Student: The target is the protein component of ribonuclease P, the enzyme that trims precursor tRNAs, from a Fermentibacteria bacterium.

Target sequence: MPEDARAGSVSYPKLNHRTLKKLNRRWQFEKLFRKGGYFRGKVLKARYSRNSLGCLRLGFSVSAKKGNAVKRNLFRRRLKQYSVEKEQKTGFDAVILPTVKLDAVVYREMISDMEKLCLLVENGAEES

Starting binder, a 67-residue minibinder: HESAVDALFRYHDENLGYLMSIEKDADIKQVIIDFAHREGLTEMSAGQLSFFADILVDLVNNAKERQ

Computed backbone of the complex, before any changes:
């Protein structure tokens, strides 16, 4: 298992074969697919579902074809750090995939995508 | 009863060797989508299935890297 940029991401495991088999993958994915929405930004995409915890819980699926282990870990760590620092009224769970090779991920664009996702979740909550 | 999510993970697990033999990601993804259609996994929309299939393709490619 890669050592884990998940140090800042509280509850979601890495989404690899072994992790998905061990860590209650059914409820995580069924919730995201039954109740959740979809987001596509410039450098990442996500399926997400609101939670009642007031925080972001992130999972990741990052292909070896998009970058080496160092770059994959950096992608995950940056997003986990964002999730720890983000104050969000409407918390949500999300699984996140990069949409481009990791060499093409600009940090500012990654954060901009996350801000857009957070806004999308907040706007959906106010409309319900 | 087995959910669509569980069925897709089971297919991946049982057929990993075959899926790893396929070179192009798009072809791996299509095999997974064809399985879902063949098994009548109707609880997922086309978009949901496509997103989940991308996750499974990532798992296949990560398994290839470990070989």
């Amino acid at each position: 298992m890669p050592e884990d940029a998940r140090a800042g991401s509280v509850s979601y495991p890495k989404l690899n074969h072994r992790t998905l088999k061990k860590l209650n993958r059914r409820w995580q994915f069924e919730k995201l697919f039954r109740k959740g929405g979809y987001f596509r930004g410039k450098v990442l995409k996500a399926r997400y579902s609101r939670n009642s915890l007031g925080c972001l819980r992130l999972g990741f699926s990052v292909s070896a074809k998009k970058g080496n282990a160092v770059k994959r870990n950096l992608f995950r760590r940056r997003l986990k750090q964002y999730s720890v620092e983000k104050e969000q009224k409407t918390g949500f769970d999300a699984v996140i995939l990069p949409t481009v090779k990791l060499d093409a991920v600009v940090y500012r664009e990654m954060i901009s995508d996350m801000e857009k996702l957070c806004l999308l979740v907040e706007n959906g909550a106010e409309e319900s | 009863h087995e959910s669509a999510v569980d069925a897709l993970f089971r297919y991946h697990d049982e057929n990993l060797g075959y899926l790893m033999s396929i070179e192009k990601d798009a072809d791996i993804k299509q095999v997974i989508i064809d399985f879902a259609h063949r098994e009548g996994l109707t609880e997922m929309s086309a978009g949901q299935l496509s997103f989940f299939a991308d996750i499974l393709v990532d798992l296949v490619n990560n398994a290839k890297e470990r070989q």

Where does it sit?

Tutor: Mainly with its third helix across the target's Phe33 and neighboring strands, on a hydrophobic patch bordered by lysines and arginines. All structures and outcomes here are computed, so each verdict reflects a model's assessment of the interface rather than an experiment.

Student: Take L59F/N61L. The binder's Leu59 rests against the target's His17, and its Asn61 against target Lys65.

Tutor: Predicted binding is sharply reduced, and the candidate cannot be placed reliably. Extra bulk or lost polarity could be responsible.

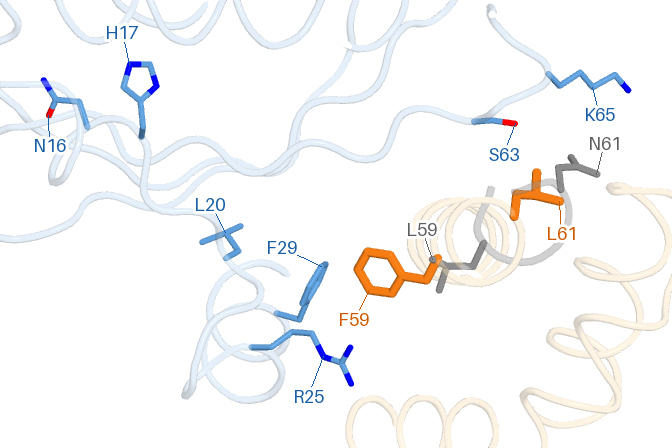
L59F/N61L near the target's His17 and Lys65, with old side chains gray, new ones orange and target residues blue. In every panel, a dashed line is a polar contact in that particular model; the text counts only contacts that most of the models share.

Student: What about F9S/N62Q/E65D? The binder's Phe9 touches target Leu20 and Phe29, its Asn62 hydrogen-bonds to the backbone of target Val62 and Ala64, and its Glu65 meets target Ala64 and Arg72.

Tutor: It scores far below the start, with no trustworthy arrangement. Removing a ring and changing the reach of two polar groups may disrupt several anchors together.

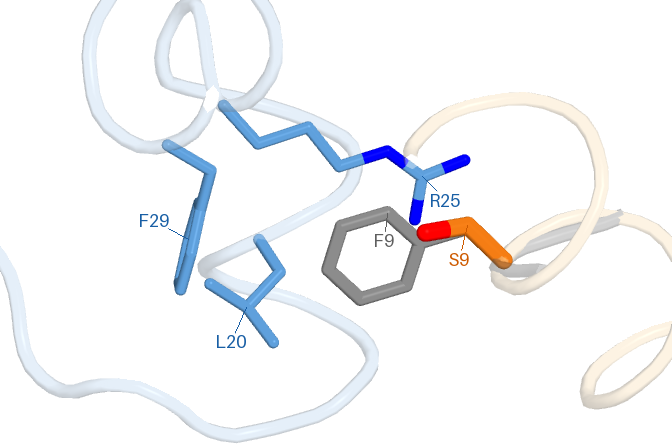
F9S, overlaid on the earlier pose, with target Leu20, Arg25 and Phe29.

Student: And L59T/R66Y? Binder Leu59 touches target His17, while binder Arg66 has no lasting contact.

Tutor: This is a much poorer predicted binder, and its position is uncertain. Threonine suits helices less than leucine does, which might contribute. We keep the starting design.

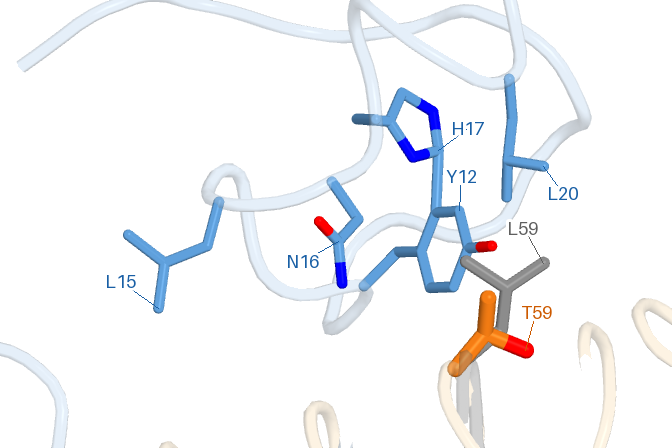
L59T with target Leu15, Asn16, His17 and Leu20.

Student: Q48E changes the binder's Gln48, which lies against target Phe33 and hydrogen-bonds to its backbone.

Tutor: It ranks worse. Glu48 gains a salt bridge to target Arg47 but loses both Phe33 contacts. Glutamate cannot donate a hydrogen bond to a backbone carbonyl, and the charge pair apparently fails to compensate.

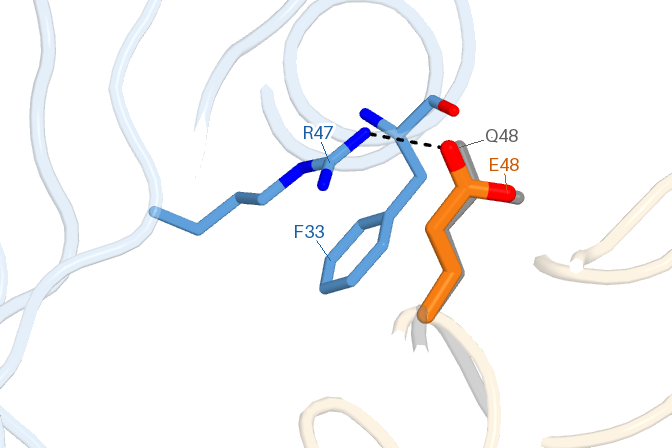
Q48E with target Phe33 and Arg47.

Student: In D58N, the binder's Asp58 starts out hydrogen-bonded to target Ser61 and touching Ser63. What happens?

Tutor: Predicted binding is improved, and this becomes the working design. Asn58 keeps those contacts and adds a hydrogen bond to the Ser61 backbone. Its amide can donate as well as accept, which probably suits the exposed strand.

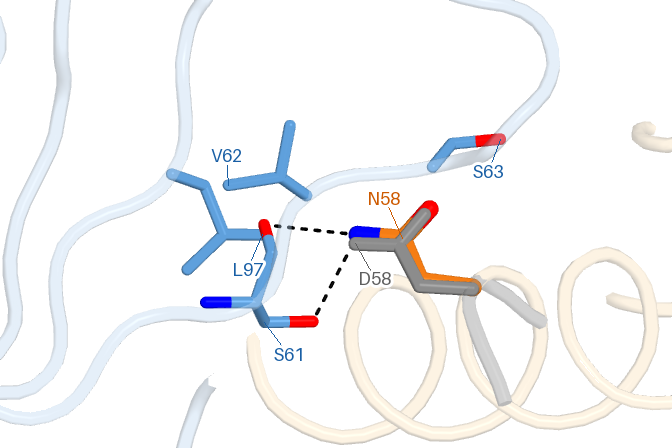
D58N with target Ser61, Val62 and Ser63.

Student: How about F9Y/Q48F? Binder Phe9 contacts target Phe29, and binder Gln48 bonds to the target's Phe33 backbone.

Tutor: The pair is predicted to weaken binding. Tyr9 has no persistent contact, while Phe48 touches target Phe33 and Arg47 without the hydrogen bond. Either loss could matter.

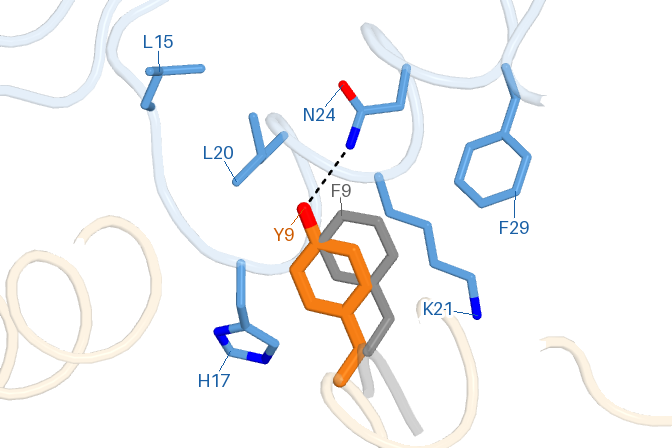
F9Y with target His17, Leu20 and Phe29.

Student: E65L replaces the binder's Glu65, which touches target Ala64 and forms a salt bridge with Arg72.

Tutor: The candidate scores below the working design. Leucine still reaches Ala64 but cannot pair with Arg72, suggesting that the negative charge is useful here.

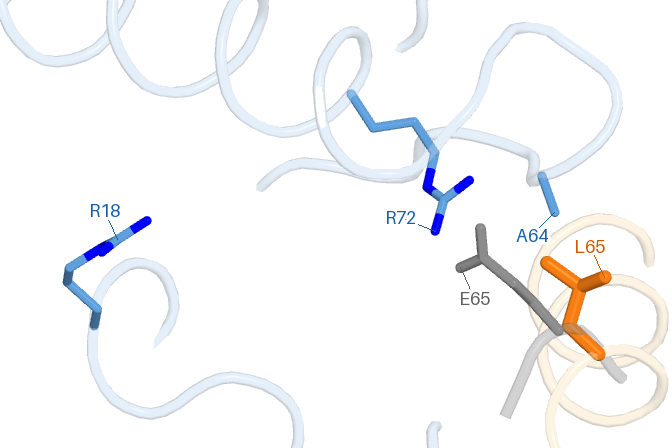
E65L with target Ala64 and Arg72.

Student: Consider D25Y/L59M. Binder Asp25 has a salt bridge to target Lys65, and binder Leu59 now only grazes target Leu15 and Asn16.

Tutor: Predicted binding is reduced. Neither new residue holds a contact, and the binder's Val5 loses target Phe29 and Phe33. The missing salt bridge is a plausible cause, though untested alone.

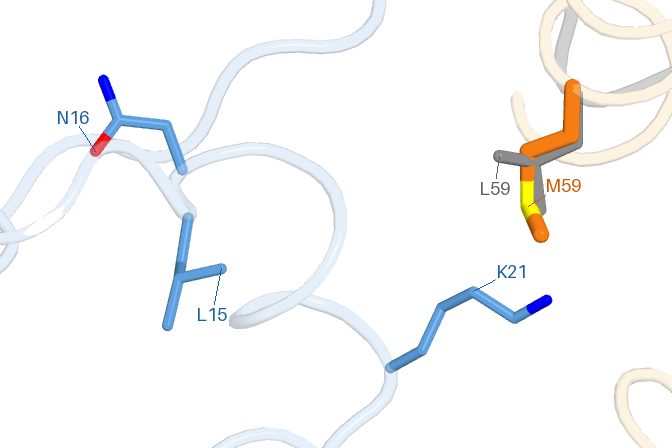
L59M with target Leu15, Asn16 and Lys21.

Student: What does E23Y/L56K do? Binder Glu23 just brushes target Lys65, and binder Leu56 has no regular target partner.

Tutor: It ranks far worse. The binder shifts and its Gln48 meets target Arg47, yet contacts at the mutated positions stay much the same. They don't explain the drop; perhaps Leu56 supports the binder's own fold.

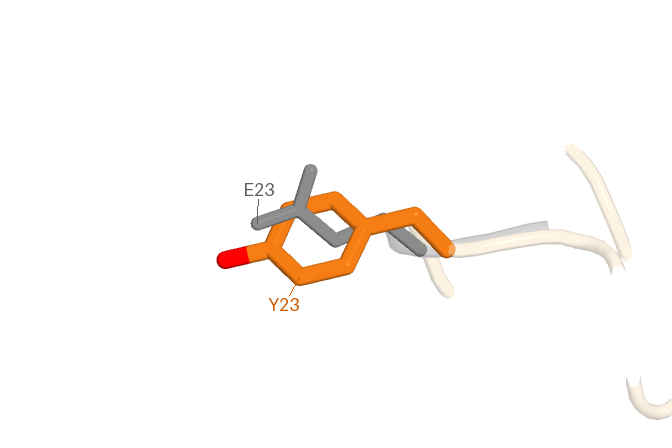
E23Y, with no target residue near enough to draw.

Student: In Q48K/L59R, binder Gln48 has its bond to the target's Phe33 backbone, and binder Leu59 its faint contact with target Leu15 and Asn16.

Tutor: This is a better predicted binder, so both mutations join the working design. Lys48 hydrogen-bonds to the backbone of target Phe33 and Arg34 and lies against Phe33 and Arg47. The binder's Phe51 also gains target Val95.

Student: Despite adding positive charge?

Tutor: Yes, with Lys48 near target Arg47 and Arg59 near target Arg25. The backbone bonds may outweigh the repulsion, but neither mutation can be credited separately.

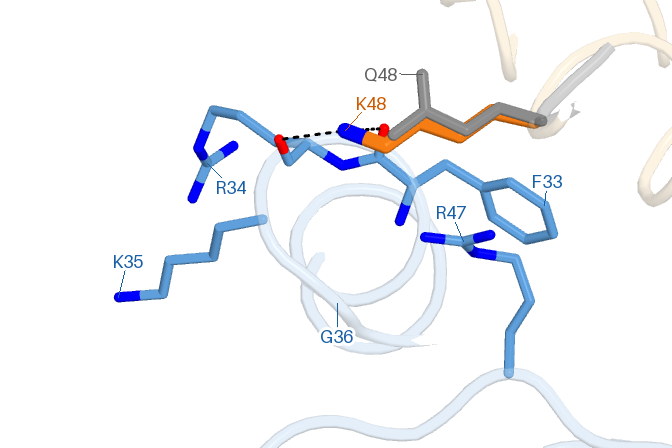
Q48K with target Phe33, Arg34 and Arg47.

Student: Take G47H/K48E/F52L. The binder's Gly47 has no stable contact, its Lys48 makes those backbone bonds, and its Phe52 touches target Phe33.

Tutor: It scores below the working design. His47 reaches target Tyr38, and Leu52 retains Phe33. Glu48 pairs with target Arg47 but gives up the backbone bonds, echoing the trade seen with Q48E.

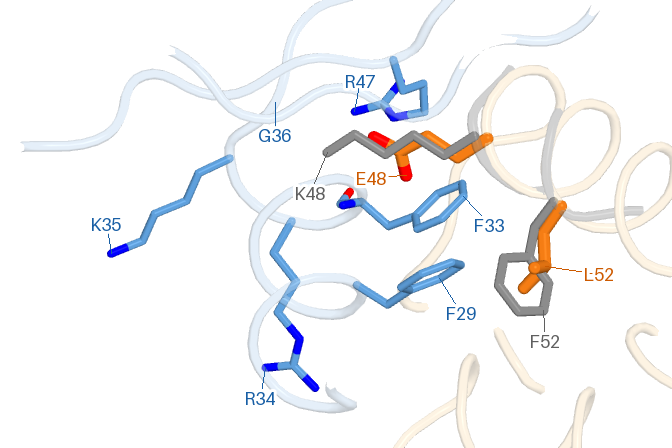
K48E/F52L with target Phe29, Phe33, Arg34 and Arg47.

Student: And F51P/E65K? Binder Phe51 sits among target Phe33, Tyr38, Lys45, Ala46, Arg47, Val95 and Leu97, while binder Glu65 pairs with target Arg72.

Tutor: Predicted binding is greatly reduced, leaving no dependable model of the complex. Proline removes the central ring and probably distorts the helix, while lysine would turn attraction to Arg72 into repulsion.

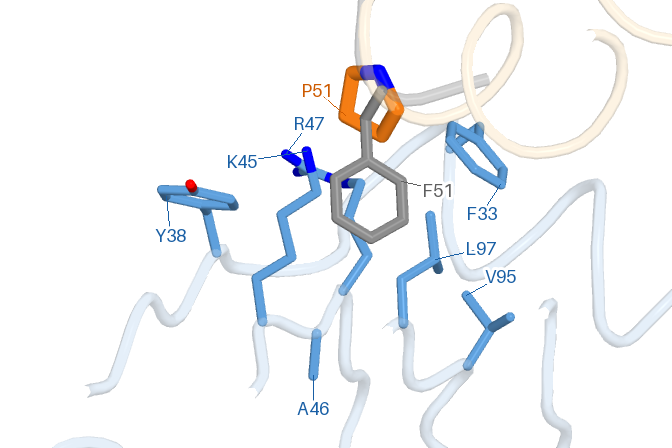
F51P, overlaid on the earlier pose, with target Phe33, Tyr38, Val95 and Leu97.

Student: Y11F/Y18F/K48Q changes two binder tyrosines without sustained target contacts, plus Lys48, which bonds to the target's Phe33 and Arg34 backbone.

Tutor: It ranks worse. Both phenylalanines stay off the interface, and Gln48 keeps Phe33 but loses Arg34. The binder's Phe51 and Ile55 also lose target Val95, and its Val5 loses Phe33. Lysine may seat the helix better, although the missing hydroxyls could also matter.

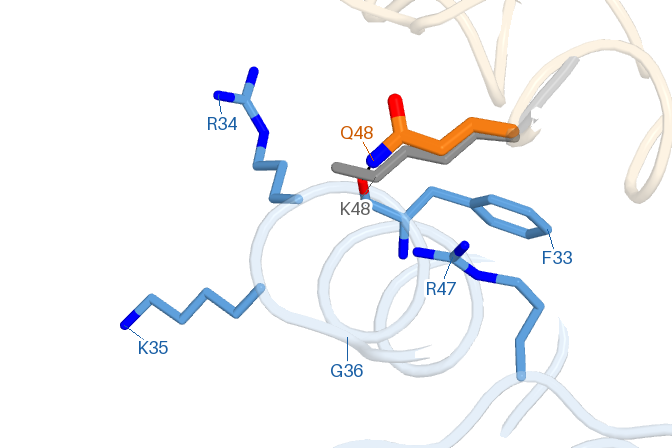
K48Q with target Phe33, Arg34 and Arg47.

Student: What about K24S? Binder Lys24 is in a loop, with no consistent target contact.

Tutor: Predicted binding is essentially unchanged, and the mutation is not carried forward. Ser24 has no target partner either, and small contact changes elsewhere seem to balance out.

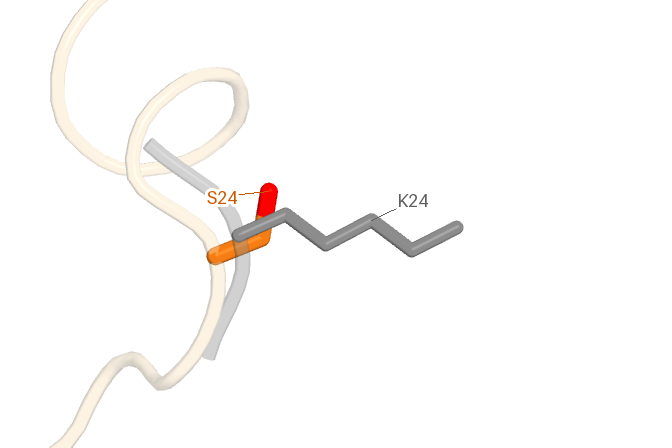
K24S, with no target residue within drawing range.

Student: In I55E/N58H, binder Ile55 touches target Phe33, Ser61, Val95 and Leu97, and binder Asn58 hydrogen-bonds to Ser61.

Tutor: The candidate is a far poorer predicted binder, with no clear docking position. Burying a charge in that hydrophobic patch is probably costly, and histidine may not reproduce the amide's bonding geometry.

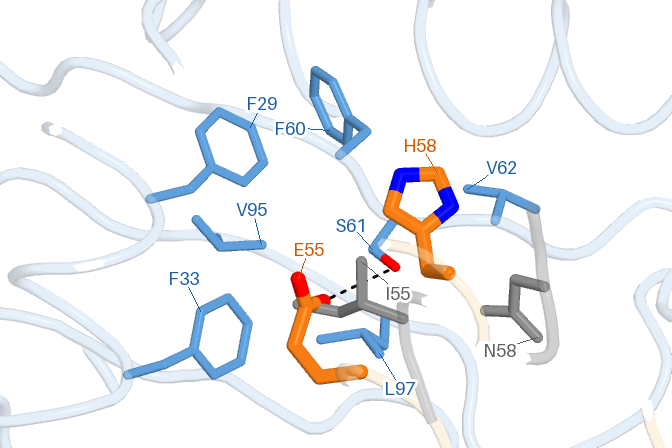
I55E/N58H with target Phe33, Ser61, Val95 and Leu97.

Student: How does D6Q/E23K/V31A fare? Binder Asp6 forms a salt bridge with target Arg26 but sits near the target's acidic Glu30. Binder Glu23 skims target Lys65, and binder Val31 has no lasting target contact.

Tutor: It scores above the working design and replaces it. Gln6 only brushes Glu30, while Lys23 and Ala31 make little or no contact. Target Arg26 now pairs with binder Asp13 and touches binder Phe9, though it also lies near Arg59, and binder Val5 loses target Phe29. Relieving repulsion from Glu30 while another acid takes over Arg26 may explain the gain, but no mutation is isolated.

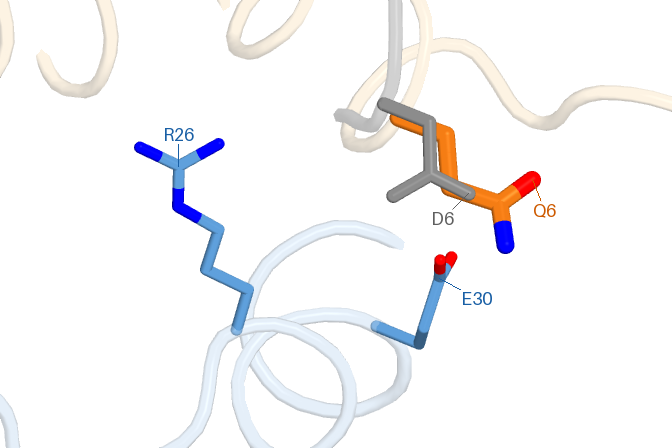
D6Q with target Arg26 and Glu30.

Student: D54P alters the binder's Asp54, the salt-bridge partner of target Lys45.

Tutor: It is predicted to weaken binding severely, and no reliable placement emerges. Proline removes the charge and likely kinks the main binding helix, so this cannot tell us the salt bridge's own worth.

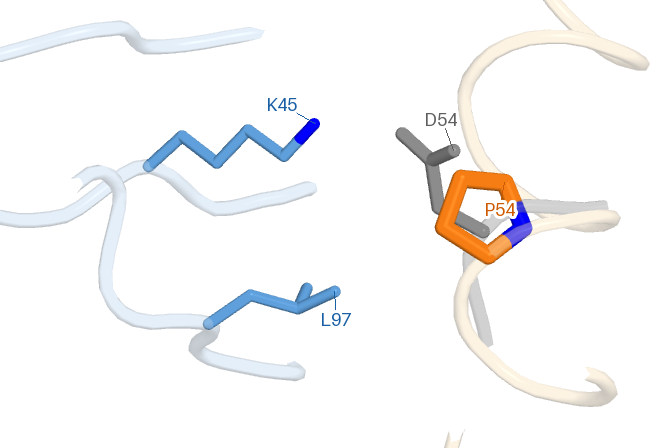
D54P with target Lys45 and Leu97.

Student: And F51V/D54N? Binder Phe51 fills the patch around target Phe33, Tyr38 and Leu97, and binder Asp54 pairs with Lys45.

Tutor: That ranks far worse, with the binder's position unresolved. Valine is probably too small to replace the ring, and asparagine forfeits the charge pair.

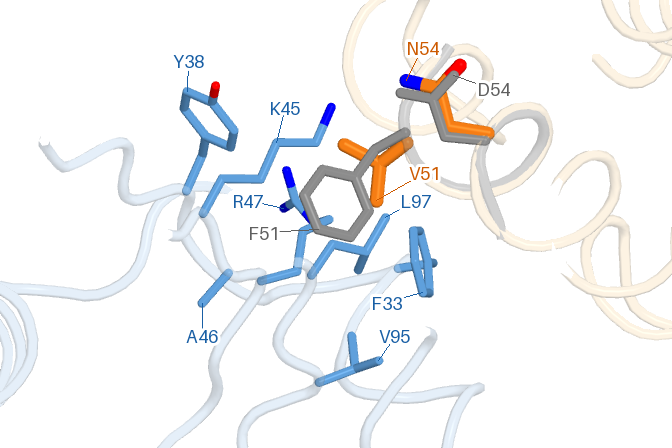
F51V/D54N, overlaid on the earlier pose, with target Phe33, Tyr38, Lys45 and Leu97.

Student: What of K48Q/F52L? Binder Lys48 bonds to the target's Phe33 and Arg34 backbone and touches Arg47, while binder Phe52 leans on Phe33.

Tutor: Predicted binding is much reduced. Gln48 keeps both backbone bonds but loses Arg47, and Leu52 still touches Phe33. The binder's Val5 and Met44 lose Phe33, however, and its Asp13 loses target Arg26. The cluster around Phe33 seems to loosen, so those backbone bonds alone appear insufficient.

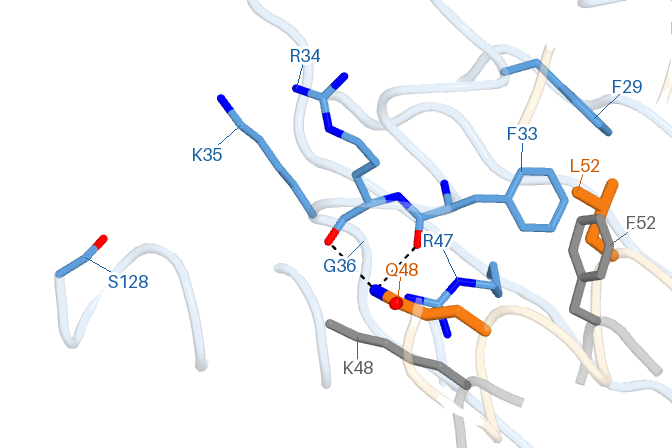
K48Q/F52L with target Phe29, Phe33, Arg34 and Arg47.

Student: Which design is best overall?

Tutor: The one carrying D6Q/E23K/V31A/Q48K/D58N/L59R. It ranks far better than the start, and its interface is predicted with confidence.

Final sequence: HESAVQALFRYHDENLGYLMSIKKDADIKQAIIDFAHREGLTEMSAGKLSFFADILVNRVNNAKERQ

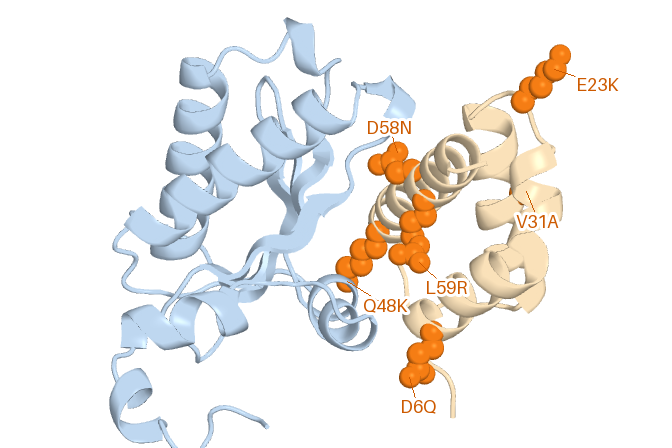
The whole final complex, with the target pale blue, the binder pale orange and side chains that differ from the start as orange spheres.

Student: So what does this target want from a binder?

Tutor: The predictions favor a hydrophobic center on an unbroken third helix. The binder's Phe51 and Ile55 cover target Phe33, Val95 and Leu97, while its Val5, Met44 and Phe52 surround Phe33 and its Phe9 meets target Phe29.

Around that center, they favor side chains that hydrogen-bond to the target's backbone: binder Asn58 to Ser61, Asn62 to Val62 and Ala64, and Lys48 to Phe33 and Arg34. At the rim, the binder's acidic Asp13, Asp25, Asp54 and Glu65 pair with target Arg26, Lys65, Lys45 and Arg72, respectively. Single mutations support Asn58 and Glu65 most directly; much of the rest is inferred from contacts and combined changes.

Student: And what should a binder avoid?

Tutor: The predictions disfavor proline in the binding helix, small or charged residues in the hydrophobic center, and loss of the acid facing Arg72. They also argue against adding acids simply because the target is basic: at binder positions 48 and 58, a neutral amide that can bond to the backbone ranks better than its acidic counterpart.